# Side-chain preferences of a nanobody against a NUDIX hydrolase

The starting design was a nanobody (VHH) modelled with all three CDR loops against a largely helical surface of a NUDIX hydrolase from a Dehalococcoidia bacterium.

Target sequence: MSETQPGRGRSRVTVLALDRWGSVLVGGEGPPSAILREGESADAGALRVFEETTGELLEELHLFRDGEANHHVYYCDPDLDLDDLDPPAGTSLRYVAPVEIDAIGLADEARTLLTRFVVSSAYRAMFH

Starting binder sequence: EVKLVESGGGLVQPGGSLRLSCAASGFTVSLSDMAWYRQTPGKQRDLVADILALENIDYGDSVKGRFTISRDNTKNTVYLQMNSLKPEDTAVYYCTAVYLDRGPPSGISESWGQGTQVTVSS

Folding the sequences together gives this model.
């Protein structure tokens, strides 16, 4: 059964990881993100994509609750040092502050998501 | 320049309805956390409803089932439909926003409208 309808979304997961300054970890065109594997729960997928992207195992995740179907978004504040990360070859990781979101060439979907996150009450609660 | 302009308040009988509007300029409503608060003289302001950038919606306990918050992204406007109004709903209603401000200074900012009066009286 390989035939599927074109454009049907499979569930996607994204992890928004913060440093102590409120900047969000991104690579390439956005934060760590992946399509869930068959049978994979969203929280297991979030841990997987974060480890694949950074080499780090997260101990805690919070659901941010994306209003769009088939996209689970988690956040956490592990305050990881870029020097301690082990991304795949060719992947550059960086932190993006809220004021930088529009200037750094993120993909449109990622830029929209980060903007919505940094204005959220979830984000504000992390920094009081 | 950021502005929030409320409209639609007025005098209404108990059991009546009003629709409040909050037209926003200077930022994008669909990328922002929007809310309605209300305040009666001598009391703290209360959350009436919010509609978050990720479309989560919450209501204050006293208005659940009677009020509906919504937005129209093409008009950059948030609405509060108020049905089955009661005298205790009498208050000044404020539209509020938390948004990413691109002006000097850049950053996350909060803004409030000037308010619109709602009076429920027989």
């Amino acid at each position: 059964m390989s035939e599927t309808q074109p454009g049907r979304g499979r569930s996607r997961v994204t992890v928004l990881a913060l440093d102590r300054w409120g900047s969000v970890l991104v690579g390439g065109e956005g934060p760590p993100s992946a399509i869930l594997r068959e049978g994979e729960s969203a929280d297991a997928g979030a841990l997987r994509v974060f480890e694949e992207t950074t080499g780090e195992l997260l101990e805690e995740l919070h659901l941010f609750r994306d209003g769009e179907a088939n996209h689970h978004v988690y956040y956490c504040d592990p305050d990881l040092d870029l020097d301690d990360l082990d991304p795949p070859a060719g992947t550059s990781l960086r932190y993006v502050a809220p004021v930088e979101i529009d200037a750094i060439g993120l993909a449109d979907e990622a830029r929209t998501l980060l903007t919505r996150f940094v204005v959220s009450s979830a984000y504000r609660a992390m920094f009081h | 320049e950021v502005k929030l302009v409320e409209s639609g308040g007025g005098l209404v009988q108990p059991g009546g309805s009003l629709r409040l509007s909050c037209a926003a300029s200077g930022f994008t409503v669909s990328l922002s956390d929007m809310a309605w608060y209300r305040q009666t003289p001598g009391k703290q302001r209360d959350l009436v409803a919010d509609i978050l950038a990720l479309e989560n919606i919450d209501y204050g306990d006293s208005v659940k089932g009677r009020f509906t918050i919504s937005r129209d992204n093409t008009k950059n406007t948030v609405y509060l439909q108020m049905n089955s109004l009661k005298p205790e709903d009498t208050a000044v209603y404020y539209c509020t926003a938390v948004y990413l401000d691109r002006g000097p200074p850049s950053g996350i900012s909060e803004s409030w409208g000037q308010g619109t009066q709602v009076t429920v009286s027989s």

Residues are numbered sequentially along each chain, not by an antibody scheme. CDR1 lay against target Thr115, Arg116 and Ser121, while CDR2 reached Arg116 and the loop from Phe64 to Asp66. CDR3 covered a mostly nonpolar target patch that included Pro98, Ile101, Val118, Val119 and Tyr123. All structures and binding outcomes were computed, and none was measured.

## Round 1: position 30

The binder received threonine in place of Ser30, whose backbone hydrogen-bonded to target Arg116. The Thr30 form was predicted to grip the target about as tightly, and the starting design remained the parent sequence. The hydrogen bond persisted, presumably because it did not depend on the side chain.

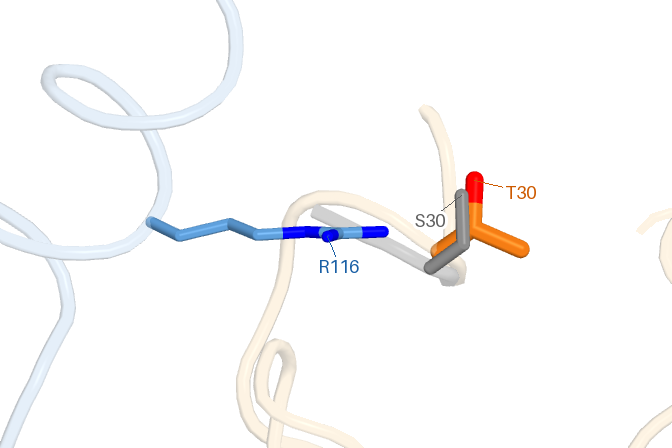
Threonine in place of Ser30 near target Arg116, with the old side chain gray, the new one orange and target residues blue. The close-ups each come from a single predicted structure, whose polar contacts are dashed; the text counts only contacts that most of the models share.

## Round 2: position 100

Serine was tried in place of Leu100, a CDR3 residue resting against target Pro98, Ile101 and Thr115. By prediction, the variant probably bound far less strongly, and it was dropped. It could not be placed reliably on the target, but a small polar side chain would plausibly leave this nonpolar surface uncovered.

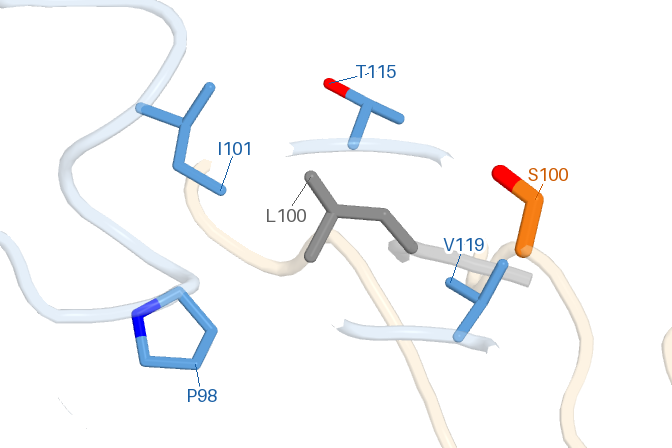
Serine in place of Leu100, with target Pro98, Ile101, Thr115 and Val119.

## Round 3: position 102

Glutamate was introduced in place of Arg102, which formed a salt bridge with target Asp102 and lay near the like-charged Arg111. With glutamate, the modelled complex seemed more loosely bound, so arginine stayed. No dependable pose emerged, although repulsion from target Asp102 was a possible cause.

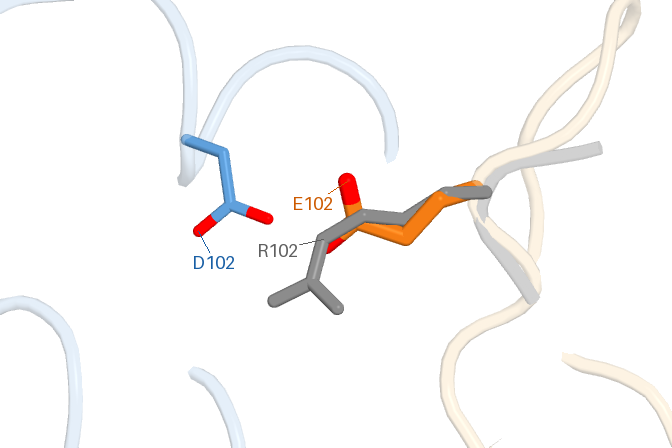
Glutamate in place of Arg102, with target Asp102.

## Round 4: position 108

This round put serine in place of Ile108, which contacted target Pro98, Val118 and Tyr123 from CDR3. The Ser108 form was expected to grip far less tightly and was set aside. Its placement was uncertain, but the result suggested that this patch needed hydrophobic bulk.

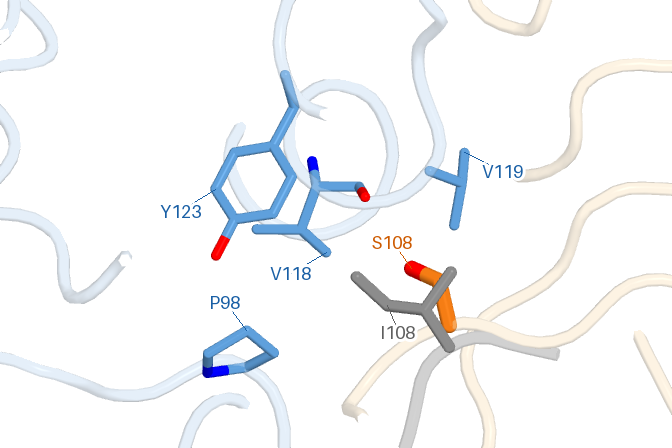
Serine in place of Ile108, laid onto the earlier design's pose, with target Pro98, Val118, Val119 and Tyr123.

## Round 5: position 31

CDR1 received serine in place of Leu31, which leaned on target Thr115 and Arg116. The variant was computed to bind far less strongly, and leucine was retained. Its pose was unresolved; serine may have been too short and polar to replace leucine against the helix.

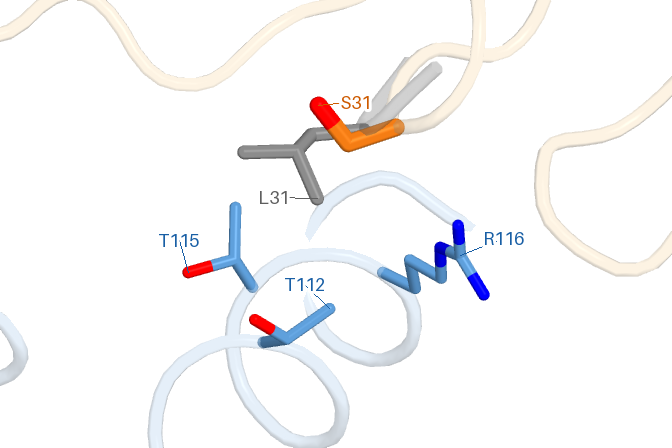
Serine in place of Leu31, with target Thr112, Thr115 and Arg116.

## Round 6: position 33

Phenylalanine was tried in place of Asp33, a CDR1 residue hydrogen-bonded to the backbone of target Ser121. With phenylalanine, the predicted complex seemed far more tightly bound, and this variant became the parent sequence.

The ring lay against target Val119, Ser121 and Arg124. Binder Leu52 also gained contacts with target Phe64, Arg116 and Ser120, while binder Leu31, Ala53 and Leu54 lost some packing. Burying a broad nonpolar ring probably offered more than the hydrogen bond from aspartate, whose charge is costly to remove from water.

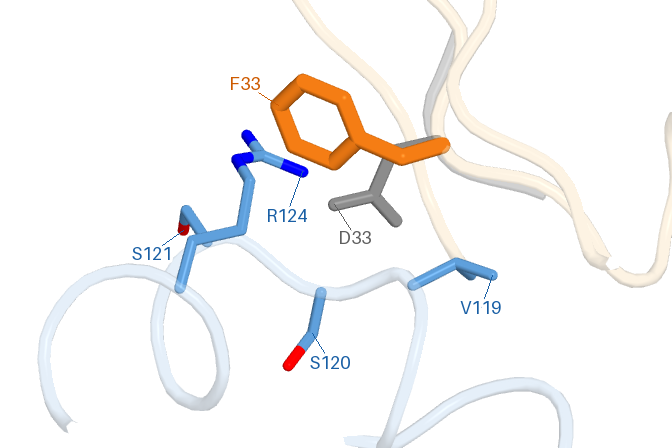
Phenylalanine in place of Asp33, with target Val119, Ser120, Ser121 and Arg124.

## Round 7: positions 55, 56 and 57

CDR2 received glycine in place of Glu55 and threonine in place of both Asn56 and Ile57. Glu55 had touched target Gly67, Asn56 had packed against target Arg65 and hydrogen-bonded to its backbone, and Ile57 had grazed the same arginine. This form was predicted to grip far less tightly and was discarded.

Thr56 and the backbone of binder Ala53 now hydrogen-bonded to target Asp66, but CDR1 lost contacts with target Thr112, Thr115 and Arg116. The binder may have shifted away from the helix, though no single mutation could be blamed.

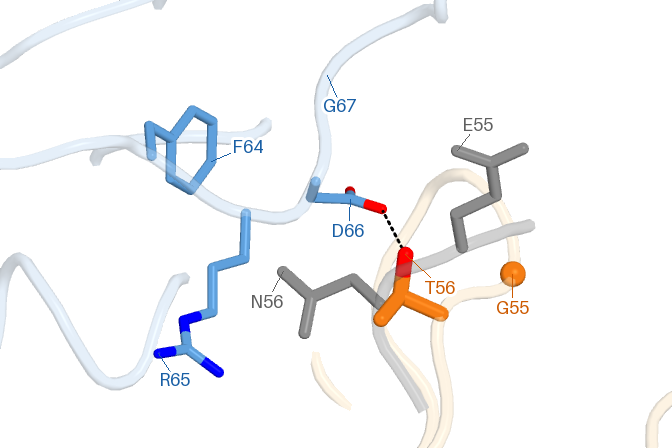
Threonine in place of Asn56 and glycine in place of Glu55, with target Phe64, Arg65, Asp66 and Gly67.

## Round 8: position 104

Serine was introduced in place of Pro104, a CDR3 residue without lasting target contact. According to the prediction, the variant probably bound more strongly, and it became the parent sequence.

Ser104 only brushed target Val99, while binder Leu31 lost contact with target Thr115 and binder Arg102 lost its salt bridge. The contacts did not explain the gain; removing proline may have relaxed the loop.

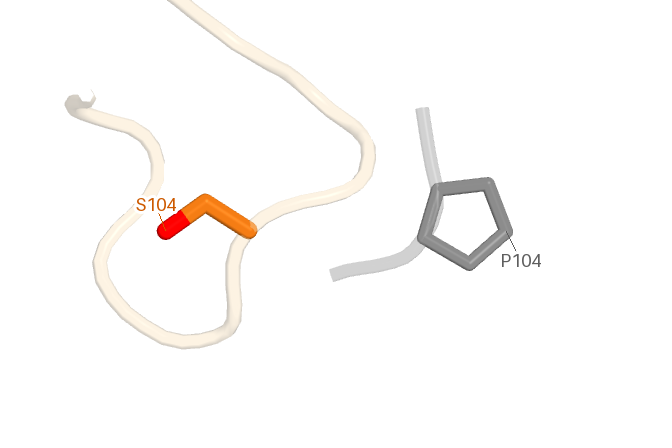
Serine in place of Pro104, with the old binder laid onto the new pose and no target residue near enough to draw.

## Round 9: position 57

Threonine was tested alone in place of Ile57, which lightly touched target Arg65. With threonine, the modelled complex seemed far more loosely bound, and the parent sequence was kept.

Thr57 made the same light contact, but CDR2 gained backbone hydrogen bonds to target Asp66. Binder Leu52 left target Phe64 and Arg116, and binder Ser30 lost its hydrogen bond. The penalty therefore appeared to be indirect.

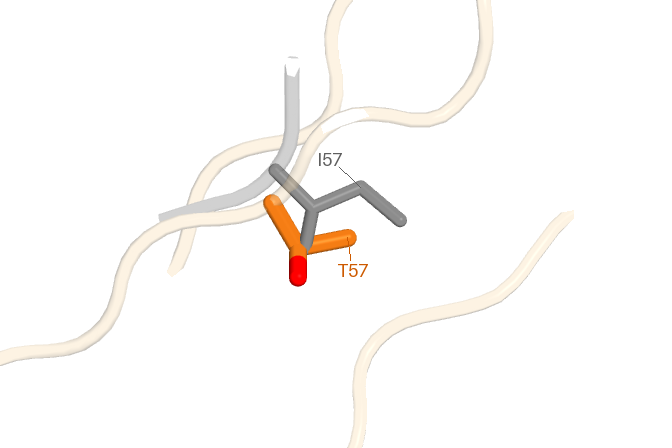
Threonine in place of Ile57, with no target residue near enough to draw.

## Round 10: position 52

This round put glutamate in place of Leu52, which sat against target Phe64, Arg116 and Ser120. The Glu52 form was expected to grip about as tightly and was not adopted. Glutamate hydrogen-bonded to the backbone and side chain of target Ser121, while binder Phe33 lost packing there and at target Val119. The gains and losses may have cancelled.

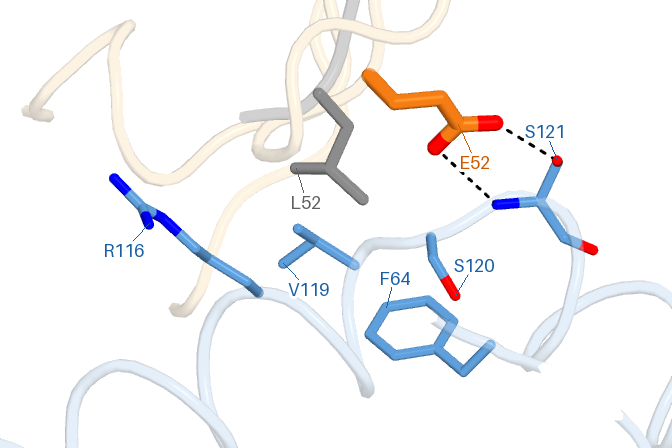
Glutamate in place of Leu52, with target Phe64, Arg116, Val119, Ser120 and Ser121.

## Round 11: positions 31, 33 and 56

The mutations were aspartate in place of Leu31, lysine in place of Phe33 and serine in place of Asn56. On the target, Leu31 had contacted Thr112, Phe33 had covered Val119, Ser121 and Arg124, and Asn56 had held Arg65. The variant was computed to bind far less strongly and was dropped.

Asp31 and Lys33 only skimmed the target, and Ser56 made no stable contact. Placing charges near nonpolar target Val119 was a plausible cause, but the mutations were not tested separately.

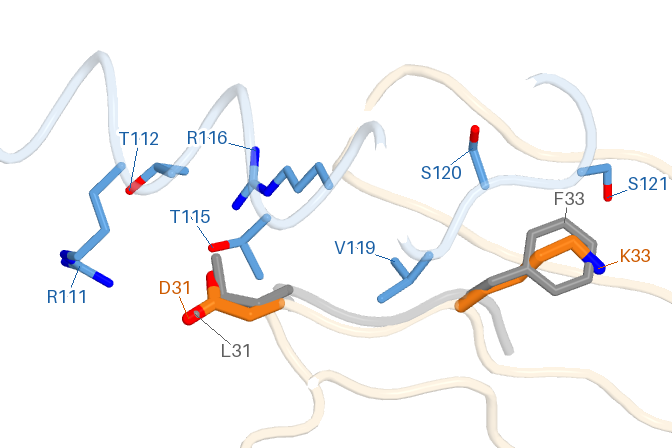
Lysine in place of Phe33 and aspartate in place of Leu31, with target residues including Thr112, Thr115, Val119 and Ser121.

## Round 12: positions 31, 102 and 108

The binder received lysine in place of Leu31, tyrosine in place of Arg102 and leucine in place of Ile108. Leu31 had met target Thr112, Arg102 had grazed target Val99, Asp102 and Ala103, and Ile108 had covered target Pro98, Val118 and Tyr123. With these mutations, the predicted complex seemed far more loosely bound, and none was kept.

Leu108 preserved the isoleucine's contacts, and Tyr102 hydrogen-bonded to target Asp102. However, Lys31 scarcely reached the target, and binder Ser30 and Leu52 lost contacts. This pointed toward position 31 without isolating it.

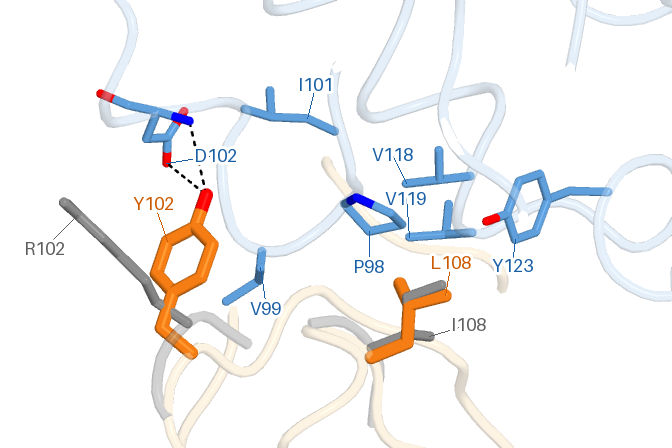
Leucine in place of Ile108 and tyrosine in place of Arg102, with target residues including Pro98, Val99, Asp102, Val118 and Tyr123.

## Round 13: position 33

Alanine was tried in place of Phe33, whose ring contacted target Val119, Ser121 and Arg124. The Ala33 form was predicted to grip less tightly, so phenylalanine stayed. Alanine reached only Val119, and a new salt bridge between binder Glu110 and target Arg124 apparently could not make up for the missing ring.

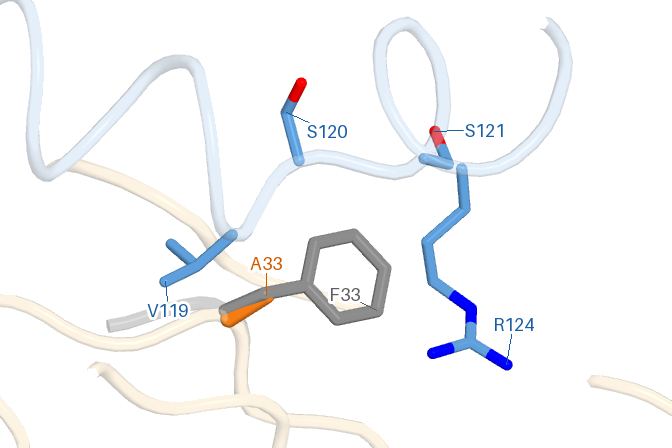
Alanine in place of Phe33, with target Val119, Ser120, Ser121 and Arg124.

## Round 14: positions 29, 55 and 57

This round combined phenylalanine in place of Val29, glycine in place of Glu55 and threonine in place of Ile57. Val29, in CDR1, had no consistent target contact, whereas Glu55 had touched target Gly67 and Ile57 had brushed target Arg65. By prediction, the variant probably bound more strongly, and it became the parent sequence.

None of the new residues held a lasting contact. Binder Leu31 regained target Thr115 and Arg116, binder Phe33 exchanged target Arg124 for Ser120, and binder Ser30 and Leu52 released target Arg116. The loops may have settled differently. Gly55 and Thr57 had both appeared in poorer variants, so their effect seemed to depend on context, and no mutation could be credited alone.

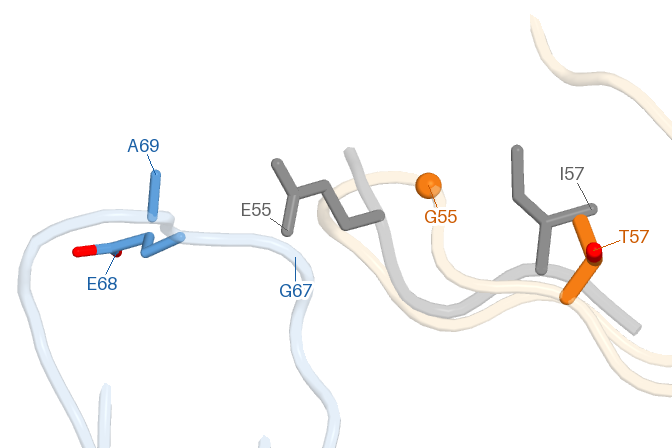
Glycine in place of Glu55 and threonine in place of Ile57, with target Gly67, Glu68 and Ala69.

## Round 15: position 52

Glutamate was tried again in place of Leu52, which now lay against target Phe64, Asp66 and Ser120. With glutamate, the modelled complex seemed about as tightly bound, and leucine stayed. Glu52 formed a salt bridge with target Arg65 and hydrogen bonds with target Ser121. The cost of burying a charge close to target Asp66 may have offset them.

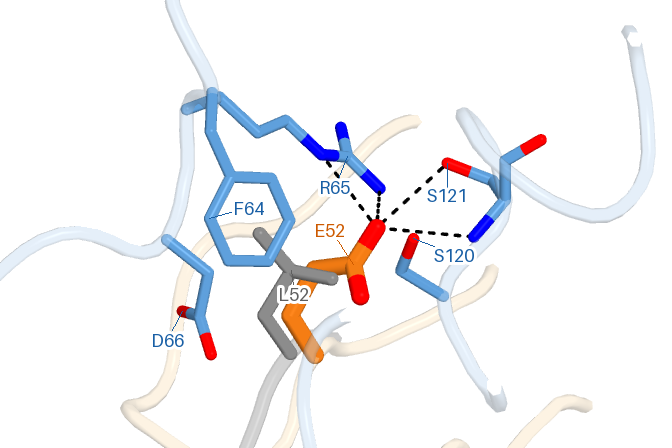
Glutamate in place of Leu52, with target Phe64, Arg65, Asp66, Ser120 and Ser121.

## Round 16: position 98

CDR3 received methionine in place of Val98, which touched target Val119. The Met98 form was expected to grip about as tightly, and the parent sequence was unchanged. Methionine met the same residue, so its extra length apparently added little.

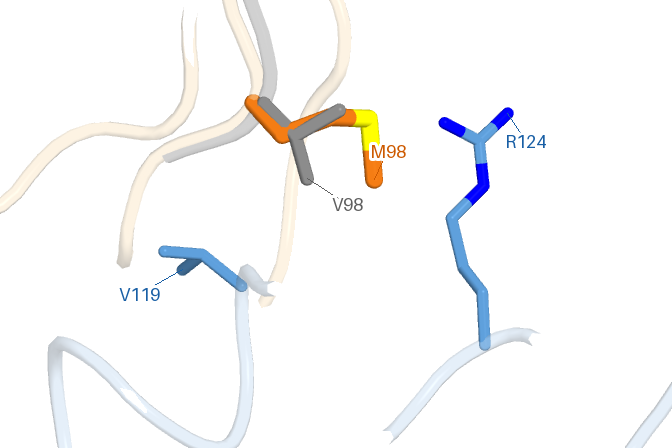
Methionine in place of Val98, with target Val119 and Arg124.

## The final design and what the predictions favored

The best design came from round 14 and carried Phe29, Phe33, Gly55, Thr57 and Ser104. Its interface was modelled with confidence, and it was predicted to bind far more strongly than the starting design.

Final binder sequence: EVKLVESGGGLVQPGGSLRLSCAASGFTFSLSFMAWYRQTPGKQRDLVADILALGNTDYGDSVKGRFTISRDNTKNTVYLQMNSLKPEDTAVYYCTAVYLDRGSPSGISESWGQGTQVTVSS

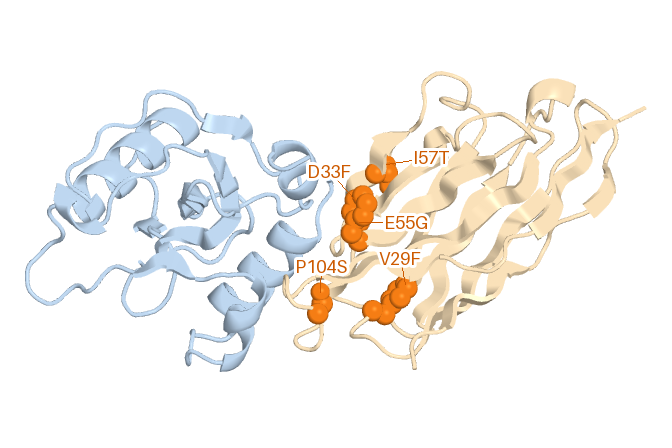
The final complex, with the target pale blue, the binder pale orange and side chains that differ from the start as orange spheres.

The predictions favored a mainly hydrophobic interface, carried by a large aromatic residue at binder position 33 over target Val119 to Ser121 and by bulky aliphatic residues at binder positions 31, 100 and 108. Leu31 covered target Thr112, Thr115 and Arg116, while Leu100 and Ile108 covered the nonpolar surface around target Pro98. Binder position 52 accepted leucine or glutamate, position 98 accepted valine or methionine, and serine was preferred to proline at 104.

The predictions disfavored serine at binder positions 31, 100 and 108, aspartate or alanine at 33, and glutamate at 102. Combinations that put a charge at 31 also fared poorly. Threonine at 57 was disfavored alone and was favored only in the company of Phe29 and Gly55.